Substitutions in a minibinder against DNA polymerase III subunit chi

The binder covers a surface of Escherichia coli DNA polymerase III subunit chi that is made largely of loops, rich in proline and glycine and carrying a phenylalanine. A short strand lies among them, and neighbouring helices add two tryptophans and several charged side chains. The 88-residue minibinder meets this surface mainly with its first and third helices. All structures and binding effects described here are inferred by computation, not observed.

The target sequence is: MKNATFYLLDNDTTVDGLSAVEQLVCEIAAERWRSGKRVLIACEDEKQAYRLDEALWARPAESFVPHNLAGEGPRGGAPVEIAWPQKRSSSRRDILISLRTSFADFATAFTEVVDFVPYEDSLKQLARERYKAYRVAGFNLNTATWK

The starting binder sequence is: PTREVTLKELKQLHGQAVFYVKRLAALAKIAKGQNKKDAIKAVKESSKELAEIEKLLKENDESKFKAIFESLIRIQKKLMRIIRRILQ

Predicted complex (target, then binder):
């Protein structure tokens, strides 16, 4: 059974150069890793990947998430690995956290996918398109808020 | 309330830093100029620090965990900065 969870954002505030979604990705990645999961964060581009790589050294506060960019880590990679279109992860992961603007075909290799409904209305249509794509691909869909 | 750093987290971060020391040592063999000098120095310093941290982790003294964590973050950031500079 494949599950896709869309987390609803309640703001679009940028902090330390990180979008609200990027801030939330750090929290979710940490929680999933502490739950014993191996995580792939799929970024839209290299610049976003480097932002998250730097962010995960300090976020969540007073926690460390073991991570590396795809291609930099040891064989099998760290429990959290960050990839983008030009640098794909070669190891199997339990959970995909997607920051892609459109549905990523490789998401179908995952039994758990995390996506987001951005706060800005202009971005919500892209999220609806992704939601439909997950449903067509056979994912069970749900929405949640992060506490 | 804040989350405390755990032994599992520290062991994971330590292993990552050891891997990056080994990667930087390999890159030092092919690096040139200041990059080579920086790499050799960082490998030597970080290897010593990581060996000391490994001993501290075996003691399993939770009062030292925050300091160990901060050291491991500093070490890995130093190593990664040099590695990325060499590879550019």
């Amino acid at each position: 059974m494949k599950n896709a969870t869309f987390y609803l954002l309640d703001n679009d505030t940028t902090v330390d150069g990180l979008s609200a979604v990027e801030q939330l990705v750090c929290e979710i990645a940490a929680e999933r890793w502490r739950s014993g999961k191996r995580v792939l964060i799929a970024c839209e581009d290299e610049k976003q990947a480097y932002r998250l790589d730097e962010a995960l050294w300090a976020r969540p506060a007073e926690s460390f998430v073991p991570h590396n960019l795809a291609g930099e880590g040891p064989r099998g990679g760290a429990p959290v690995e960050i990839a983008w279109p030009q640098k794909r992860s070669s190891s199997r992961r339990d959970i995909l956290i997607s920051l892609r603007t459109s549905f990523a075909d490789f998401a179908t290799a995952f039994t758990e996918v995390v996506d987001f409904v951005p706060y800005e209305d202009s971005l919500k249509q892209l999220a609806r398109e992704r939601y439909k794509a997950y449903r067509v691909a056979g994912f069970n869909l749900n929405t949640a808020t992060w506490k | 309330p804040t989350r405390e750093v755990t032994l599992k987290e520290l062991k994971q971060l330590h292993g990552q830093a050891v891997f990056y020391v080994k990667r930087l040592a390999a890159l030092a063999k092919i690096a040139k100029g200041q990059n080579k000098k920086d790499a050799i120095k960082a490998v030597k310093e970080s290897s010593k620090e990581l060996a000391e941290i490994e001993k501290l982790l075996k003691e399993n003294d939770e009062s030292k965990f925050k300091a160990i964590f901060e050291s491991l973050i500093r070490i890995q950031k130093k190593l990664m900065r040099i590695i990325r500079r060499i590879l550019q």

Each variant is made from, and compared with, the parent sequence, meaning the best design so far. Substitutions are always in the binder.

Is complex formation favoured or disfavoured by changing glutamine 76, which rests on the target's Trp57 from the third helix, to tryptophan? Neither, in the prediction, so the parent sequence stays. The new ring keeps that contact and reaches the target's His67, while the binder's Glu9 and Leu10 gain contacts too. Touching more of the target evidently need not improve a design.

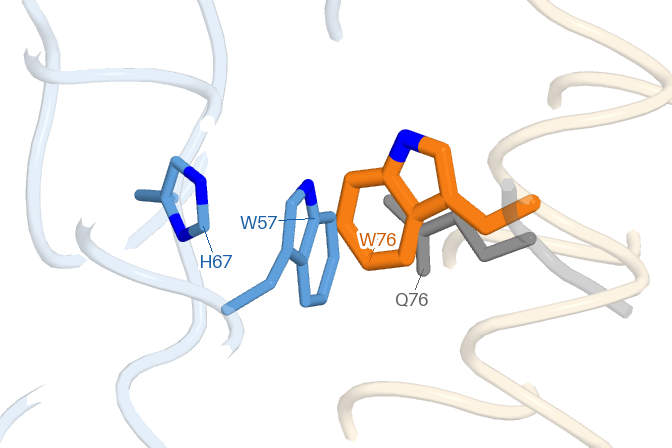
Glutamine 76 to tryptophan near the target's Trp57 and His67, with the old side chain gray, the new one orange and target residues blue. Only one of the repeated predictions is pictured each time, with dashes for its possible hydrogen bonds; some don't hold up in repeat predictions, and the text doesn't count them.

How does changing arginine 3 to glutamate, phenylalanine 19 to tyrosine and lysine 77 to tryptophan affect affinity? In the parent sequence, Arg3 lies against the target's like-charged Arg34, Phe19 covers its Gly73 and Pro74, and Lys77 pairs with its Glu54 and touches its Trp57. Predicted affinity falls, and the variant is set aside. The binder can no longer be placed reliably, and no single substitution can be blamed.

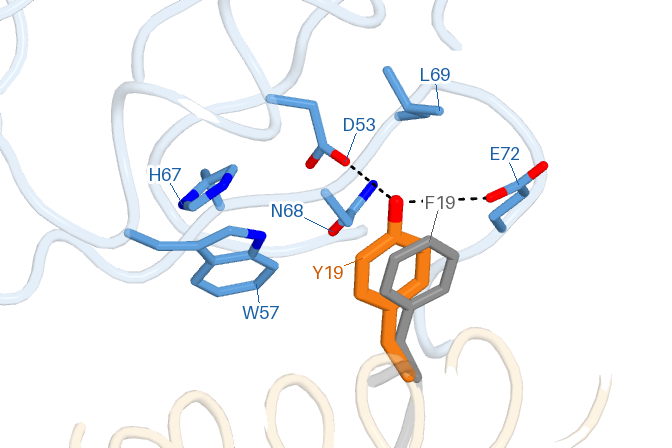
Phenylalanine 19 to tyrosine, with the old binder overlaid on the new pose, near target residues including Trp57, His67 and Glu72.

Is phenylalanine 19 to threonine, which removes the first-helix ring lying on the target's Gly73 and Pro74, expected to enhance or reduce affinity? It is expected to reduce it, and Phe19 stays. The binding arrangement becomes uncertain. Glycine and proline offer a shallow surface suited to a flat ring, which a small polar side chain probably cannot cover.

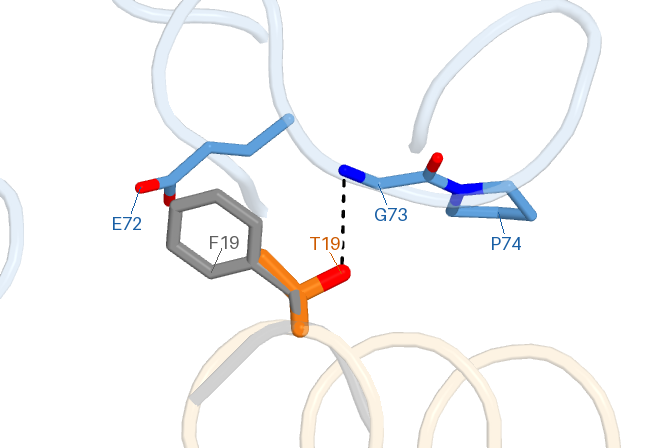
Phenylalanine 19 to threonine, with the old binder overlaid on the new pose, beside the target's Glu72, Gly73 and Pro74.

Does changing arginine 3 to isoleucine, phenylalanine 19 to isoleucine and glutamine 76 to leucine strengthen the binder's hold? The old residues touch the target's Arg34, its Gly73 and Pro74, and its Trp57, respectively. No, modelled binding gets weaker, and none is kept. No dependable structure of the complex emerges. All three variants lacking Phe19 fare worse, which points to its loss, although this variant cannot separate the causes.

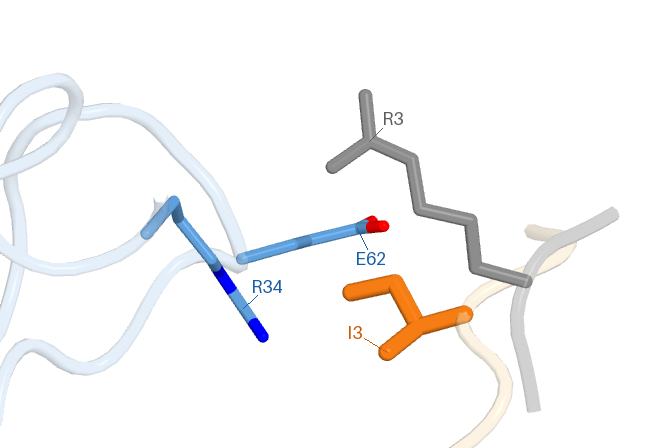
Arginine 3 to isoleucine, with the old binder overlaid on the new pose, near the target's Arg34 and Glu62.

Is complex formation favoured or disfavoured by arginine 23 to serine? This first-helix arginine hydrogen-bonds to the backbone of the target's Gly71 and Glu72. Formation is predicted to be disfavoured, so Arg23 stays. The binder's placement is unresolved. Serine is probably too short to reach the loop backbone, suggesting that those bonds act as an anchor.

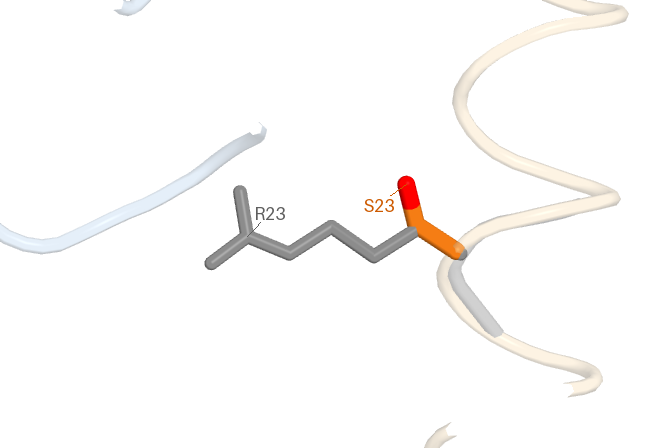
Arginine 23 to serine, with the old binder overlaid on the new pose and no target residue close enough to draw.

How does threonine 2 to histidine change affinity? The threonine sits in the binder's opening loop, touching and hydrogen-bonding to the target's Glu62. Computed affinity is about unchanged, and the parent sequence stays. Histidine makes the same contacts, so either polar side chain seems able to serve.

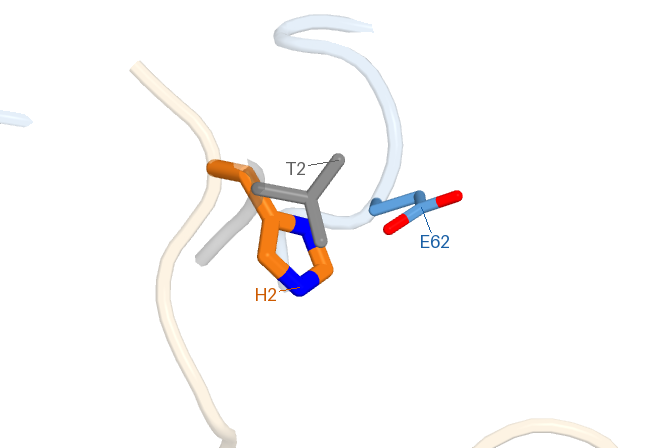
Threonine 2 to histidine beside the target's Glu62.

Is glutamine 16 to leucine expected to enhance or reduce affinity? The glutamine, in the first helix, hydrogen-bonds to the backbone of the target's His67. It is expected to do neither, and this variant is not carried forward. Leucine gives up the bond and settles against the target's Pro66, Pro74 and Ala78, while the binder's Gln12 loses touch with the target's Pro79. The gains and losses may cancel.

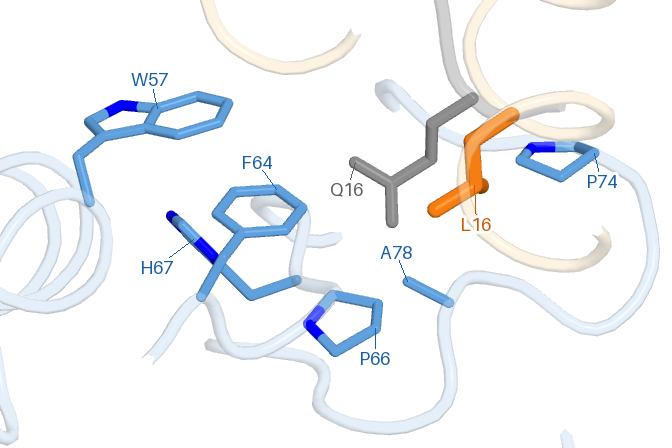
Glutamine 16 to leucine among target residues including Pro66, His67, Pro74 and Ala78.

Does changing leucine 13, which presses on the target's Phe64 from the first helix, to asparagine strengthen the binder's hold? Yes, predicted binding strengthens, and this variant becomes the parent sequence. Asparagine only grazes that ring, so the contacts do not explain the gain.

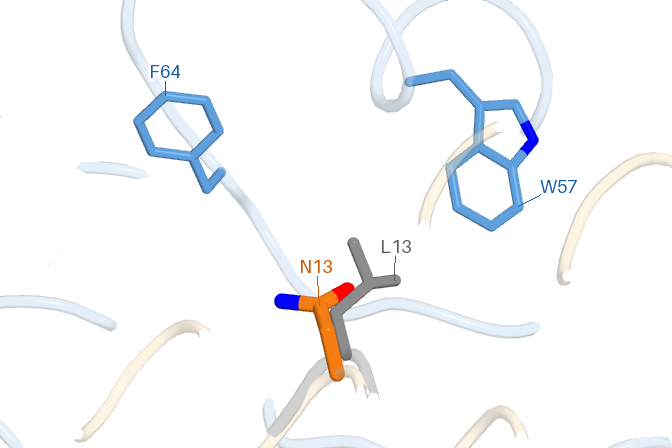
Leucine 13 to asparagine near the target's Trp57 and Phe64.

How does changing valine 5 to glutamate, lysine 8 to leucine and glutamate 9 to alanine affect affinity? In the binder's first helix, Val5 touches the target's Phe64, Lys8 has no consistent partner, and Glu9 lies on the target's Trp33 and forms a salt bridge with its Arg34. Predicted affinity rises greatly, and all three enter the parent sequence.

Ala9 now fits against the target's Trp33 and Phe64, Glu5 just brushes its Arg34, and Leu8 makes no lasting contact. The binder's Arg3 also leaves the target's Arg34. A small nonpolar residue may suit the two rings better than glutamate, and separating the arginines may ease repulsion, but the credit belongs to the set.

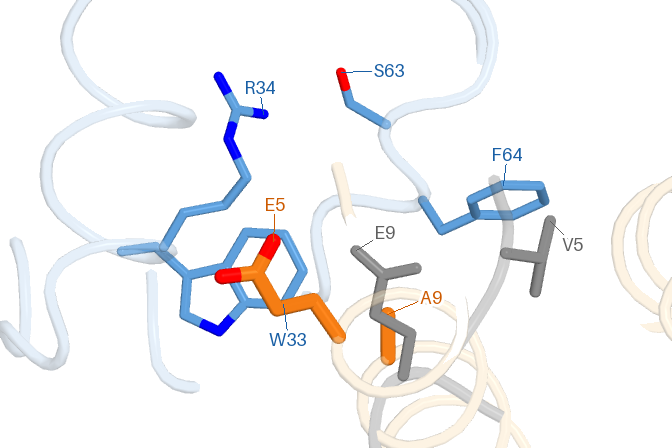
Glutamate 9 to alanine and valine 5 to glutamate, with the target's Trp33, Arg34, Ser63 and Phe64.

Is complex formation favoured or disfavoured by glutamine 16 to leucine in this parent sequence, where the glutamine still bonds to the backbone of the target's His67? It is predicted to be favoured, and Leu16 is carried forward. Leucine again meets the target's Pro66, Pro74 and Ala78, a nonpolar patch that plausibly suits it, though the binder's Lys66 loses a salt bridge to the target's Glu62. The same substitution was neutral earlier, so its value appears to depend on the rest of the helix.

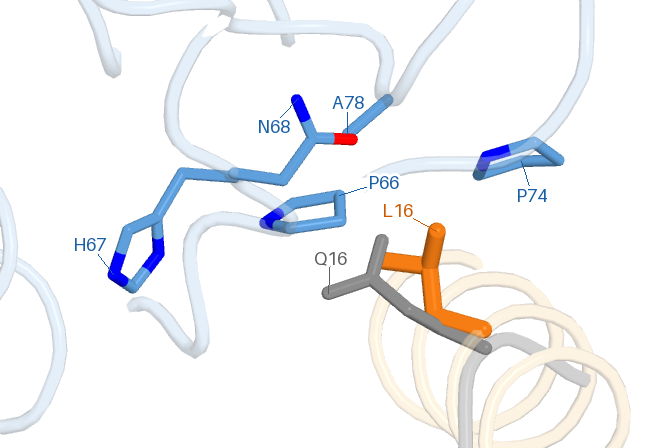
Glutamine 16 to leucine with the target's Pro66, His67, Asn68, Pro74 and Ala78.

Does changing glutamine 76, still resting on the target's Trp57, to methionine strengthen the binder's hold? No, modelled binding stays roughly where it was, and Gln76 remains. Methionine touches the target's Phe64 as well as its Trp57, but as with tryptophan, extra nonpolar contact here seems to add little.

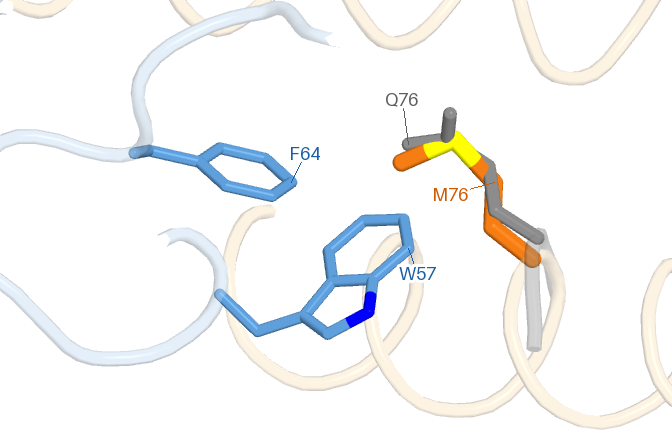
Glutamine 76 to methionine beside the target's Trp57 and Phe64.

How does glutamine 76 to valine, at that same contact with the target's Trp57, change affinity? It slightly lowers predicted affinity and is not kept. Valine still touches the ring. Glutamine, methionine and tryptophan are all longer and unbranched near the backbone, so valine's short reach or poorer fit in a helix may account for the small cost.

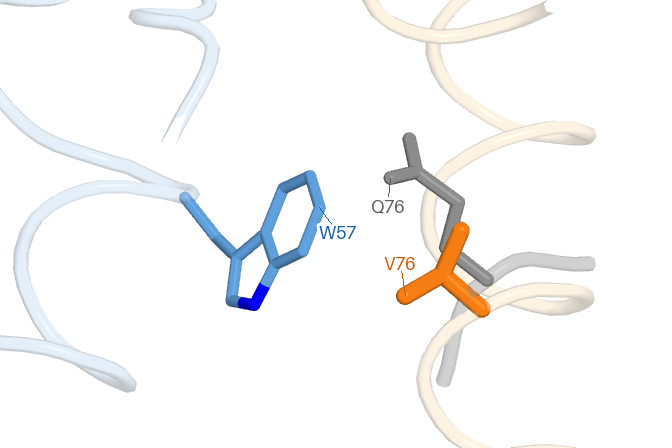
Glutamine 76 to valine beside the target's Trp57.

Is glutamine 12 to valine expected to enhance or reduce affinity? This first-helix glutamine hydrogen-bonds to the target's Trp33 and leans on its Pro66. The expected effect is neutral, and Gln12 stays. Valine contacts the target's Pro66 and Pro79 without the hydrogen bond, and the binder's Leu8 replaces Ala9 against the target's Trp33. This looks like an even exchange.

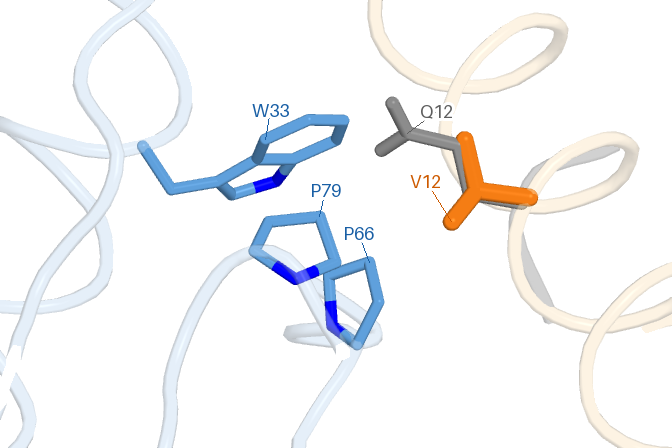
Glutamine 12 to valine with the target's Trp33, Pro66 and Pro79.

Is complex formation favoured or disfavoured by tyrosine 20 to arginine? From the first helix, the tyrosine only skims the target's His67, Asn68, Glu72 and Gly73. Formation is computed to be essentially unaffected, and Tyr20 stays. Arginine hydrogen-bonds to the backbone of the target's His67, and the binder's Lys66 regains its salt bridge. Contacts lost by the binder's Glu5 and Asn13 may offset these gains.

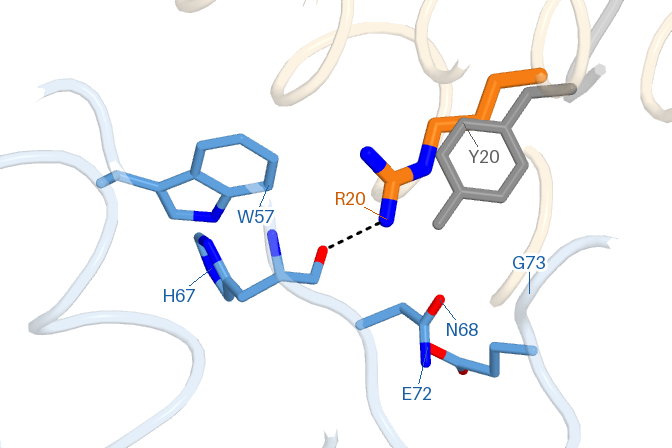
Tyrosine 20 to arginine near target residues including His67, Asn68, Glu72 and Gly73.

How does lysine 77 to tryptophan alone change affinity? This third-helix lysine forms a salt bridge with the target's Glu54 and lies along its Trp57. Predicted affinity drops slightly, so Lys77 stays. Tryptophan touches both residues but cannot pair charges, and the binder's Ile73 loses contact with the target's Trp57. Either loss could outweigh the added bulk.

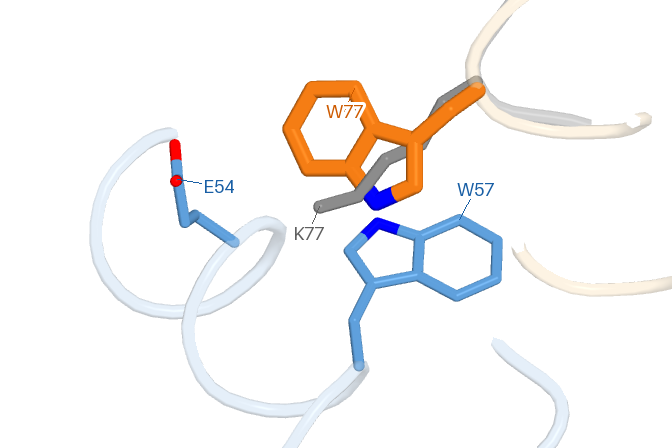
Lysine 77 to tryptophan beside the target's Glu54 and Trp57.

Is valine 21 to alanine, at a first-helix position with no regular target contact, expected to enhance or reduce affinity? Neither is expected, and the parent sequence stays. Alanine has no regular partner either, probably because the position lies outside the interface.

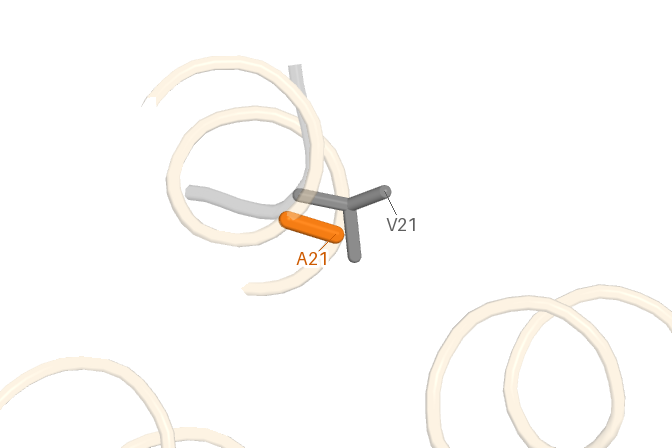
Valine 21 to alanine, with no target residue close enough to draw.

Does changing phenylalanine 69, which meets the target's Phe64 from the third helix, to arginine strengthen the binder's hold? Yes, binding is predicted to strengthen, and Arg69 is kept. Arginine preserves that contact and adds the target's Glu62, while the binder's Pro1 and Leu8 pick up the target's Glu62 and Trp33, respectively. Its long side chain may cover the ring while bringing positive charge near the glutamate, although no salt bridge is modelled.

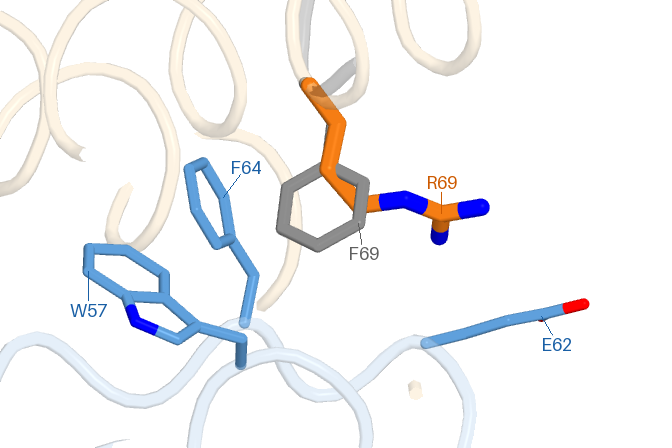
Phenylalanine 69 to arginine with the target's Trp57, Glu62 and Phe64.

The best design overall combines valine 5 to glutamate, lysine 8 to leucine, glutamate 9 to alanine, leucine 13 to asparagine, glutamine 16 to leucine and phenylalanine 69 to arginine. Its predicted binding is far better than that of the starting binder, and its interface is modelled with confidence.

Its sequence is: PTREETLLALKQNHGLAVFYVKRLAALAKIAKGQNKKDAIKAVKESSKELAEIEKLLKENDESKFKAIRESLIRIQKKLMRIIRRILQ

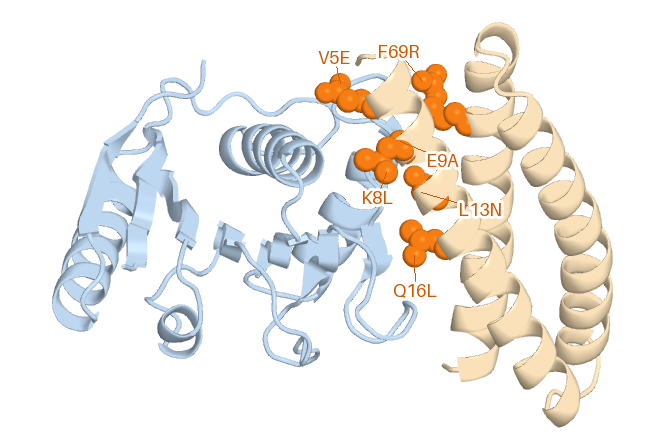
The whole final complex, with the target pale blue, the binder pale orange and side chains that differ from the start as orange spheres.

On the binder's first helix, the predictions favour phenylalanine at 19 over the target's Gly73 and Pro74, and arginine at 23 to reach the adjacent backbone. They favour small Ala9 against the target's Trp33 and Phe64, as a set with Glu5 and Leu8. Polar asparagine is preferred to leucine at 13, and in the final model it hydrogen-bonds to the backbone of the target's Phe64. With these in place, nonpolar leucine at 16 suits the target's proline-rich patch.

On the third helix, the predictions favour long, positive side chains where the target sets an acid beside a ring: Arg69 by the target's Glu62 and Phe64, and Lys77 by its Glu54 and Trp57. The binder's Arg84 follows the same pattern and its Ile73 touches both of those rings, though neither is varied. Binder positions 2, 12, 20 and 21 tolerate the substitutions tried. The predictions argue against replacing Phe19 or shortening Arg23, and more mildly against valine at 76 or tryptophan at 77, and they give no reward for simply adding bulk against the target's Trp57.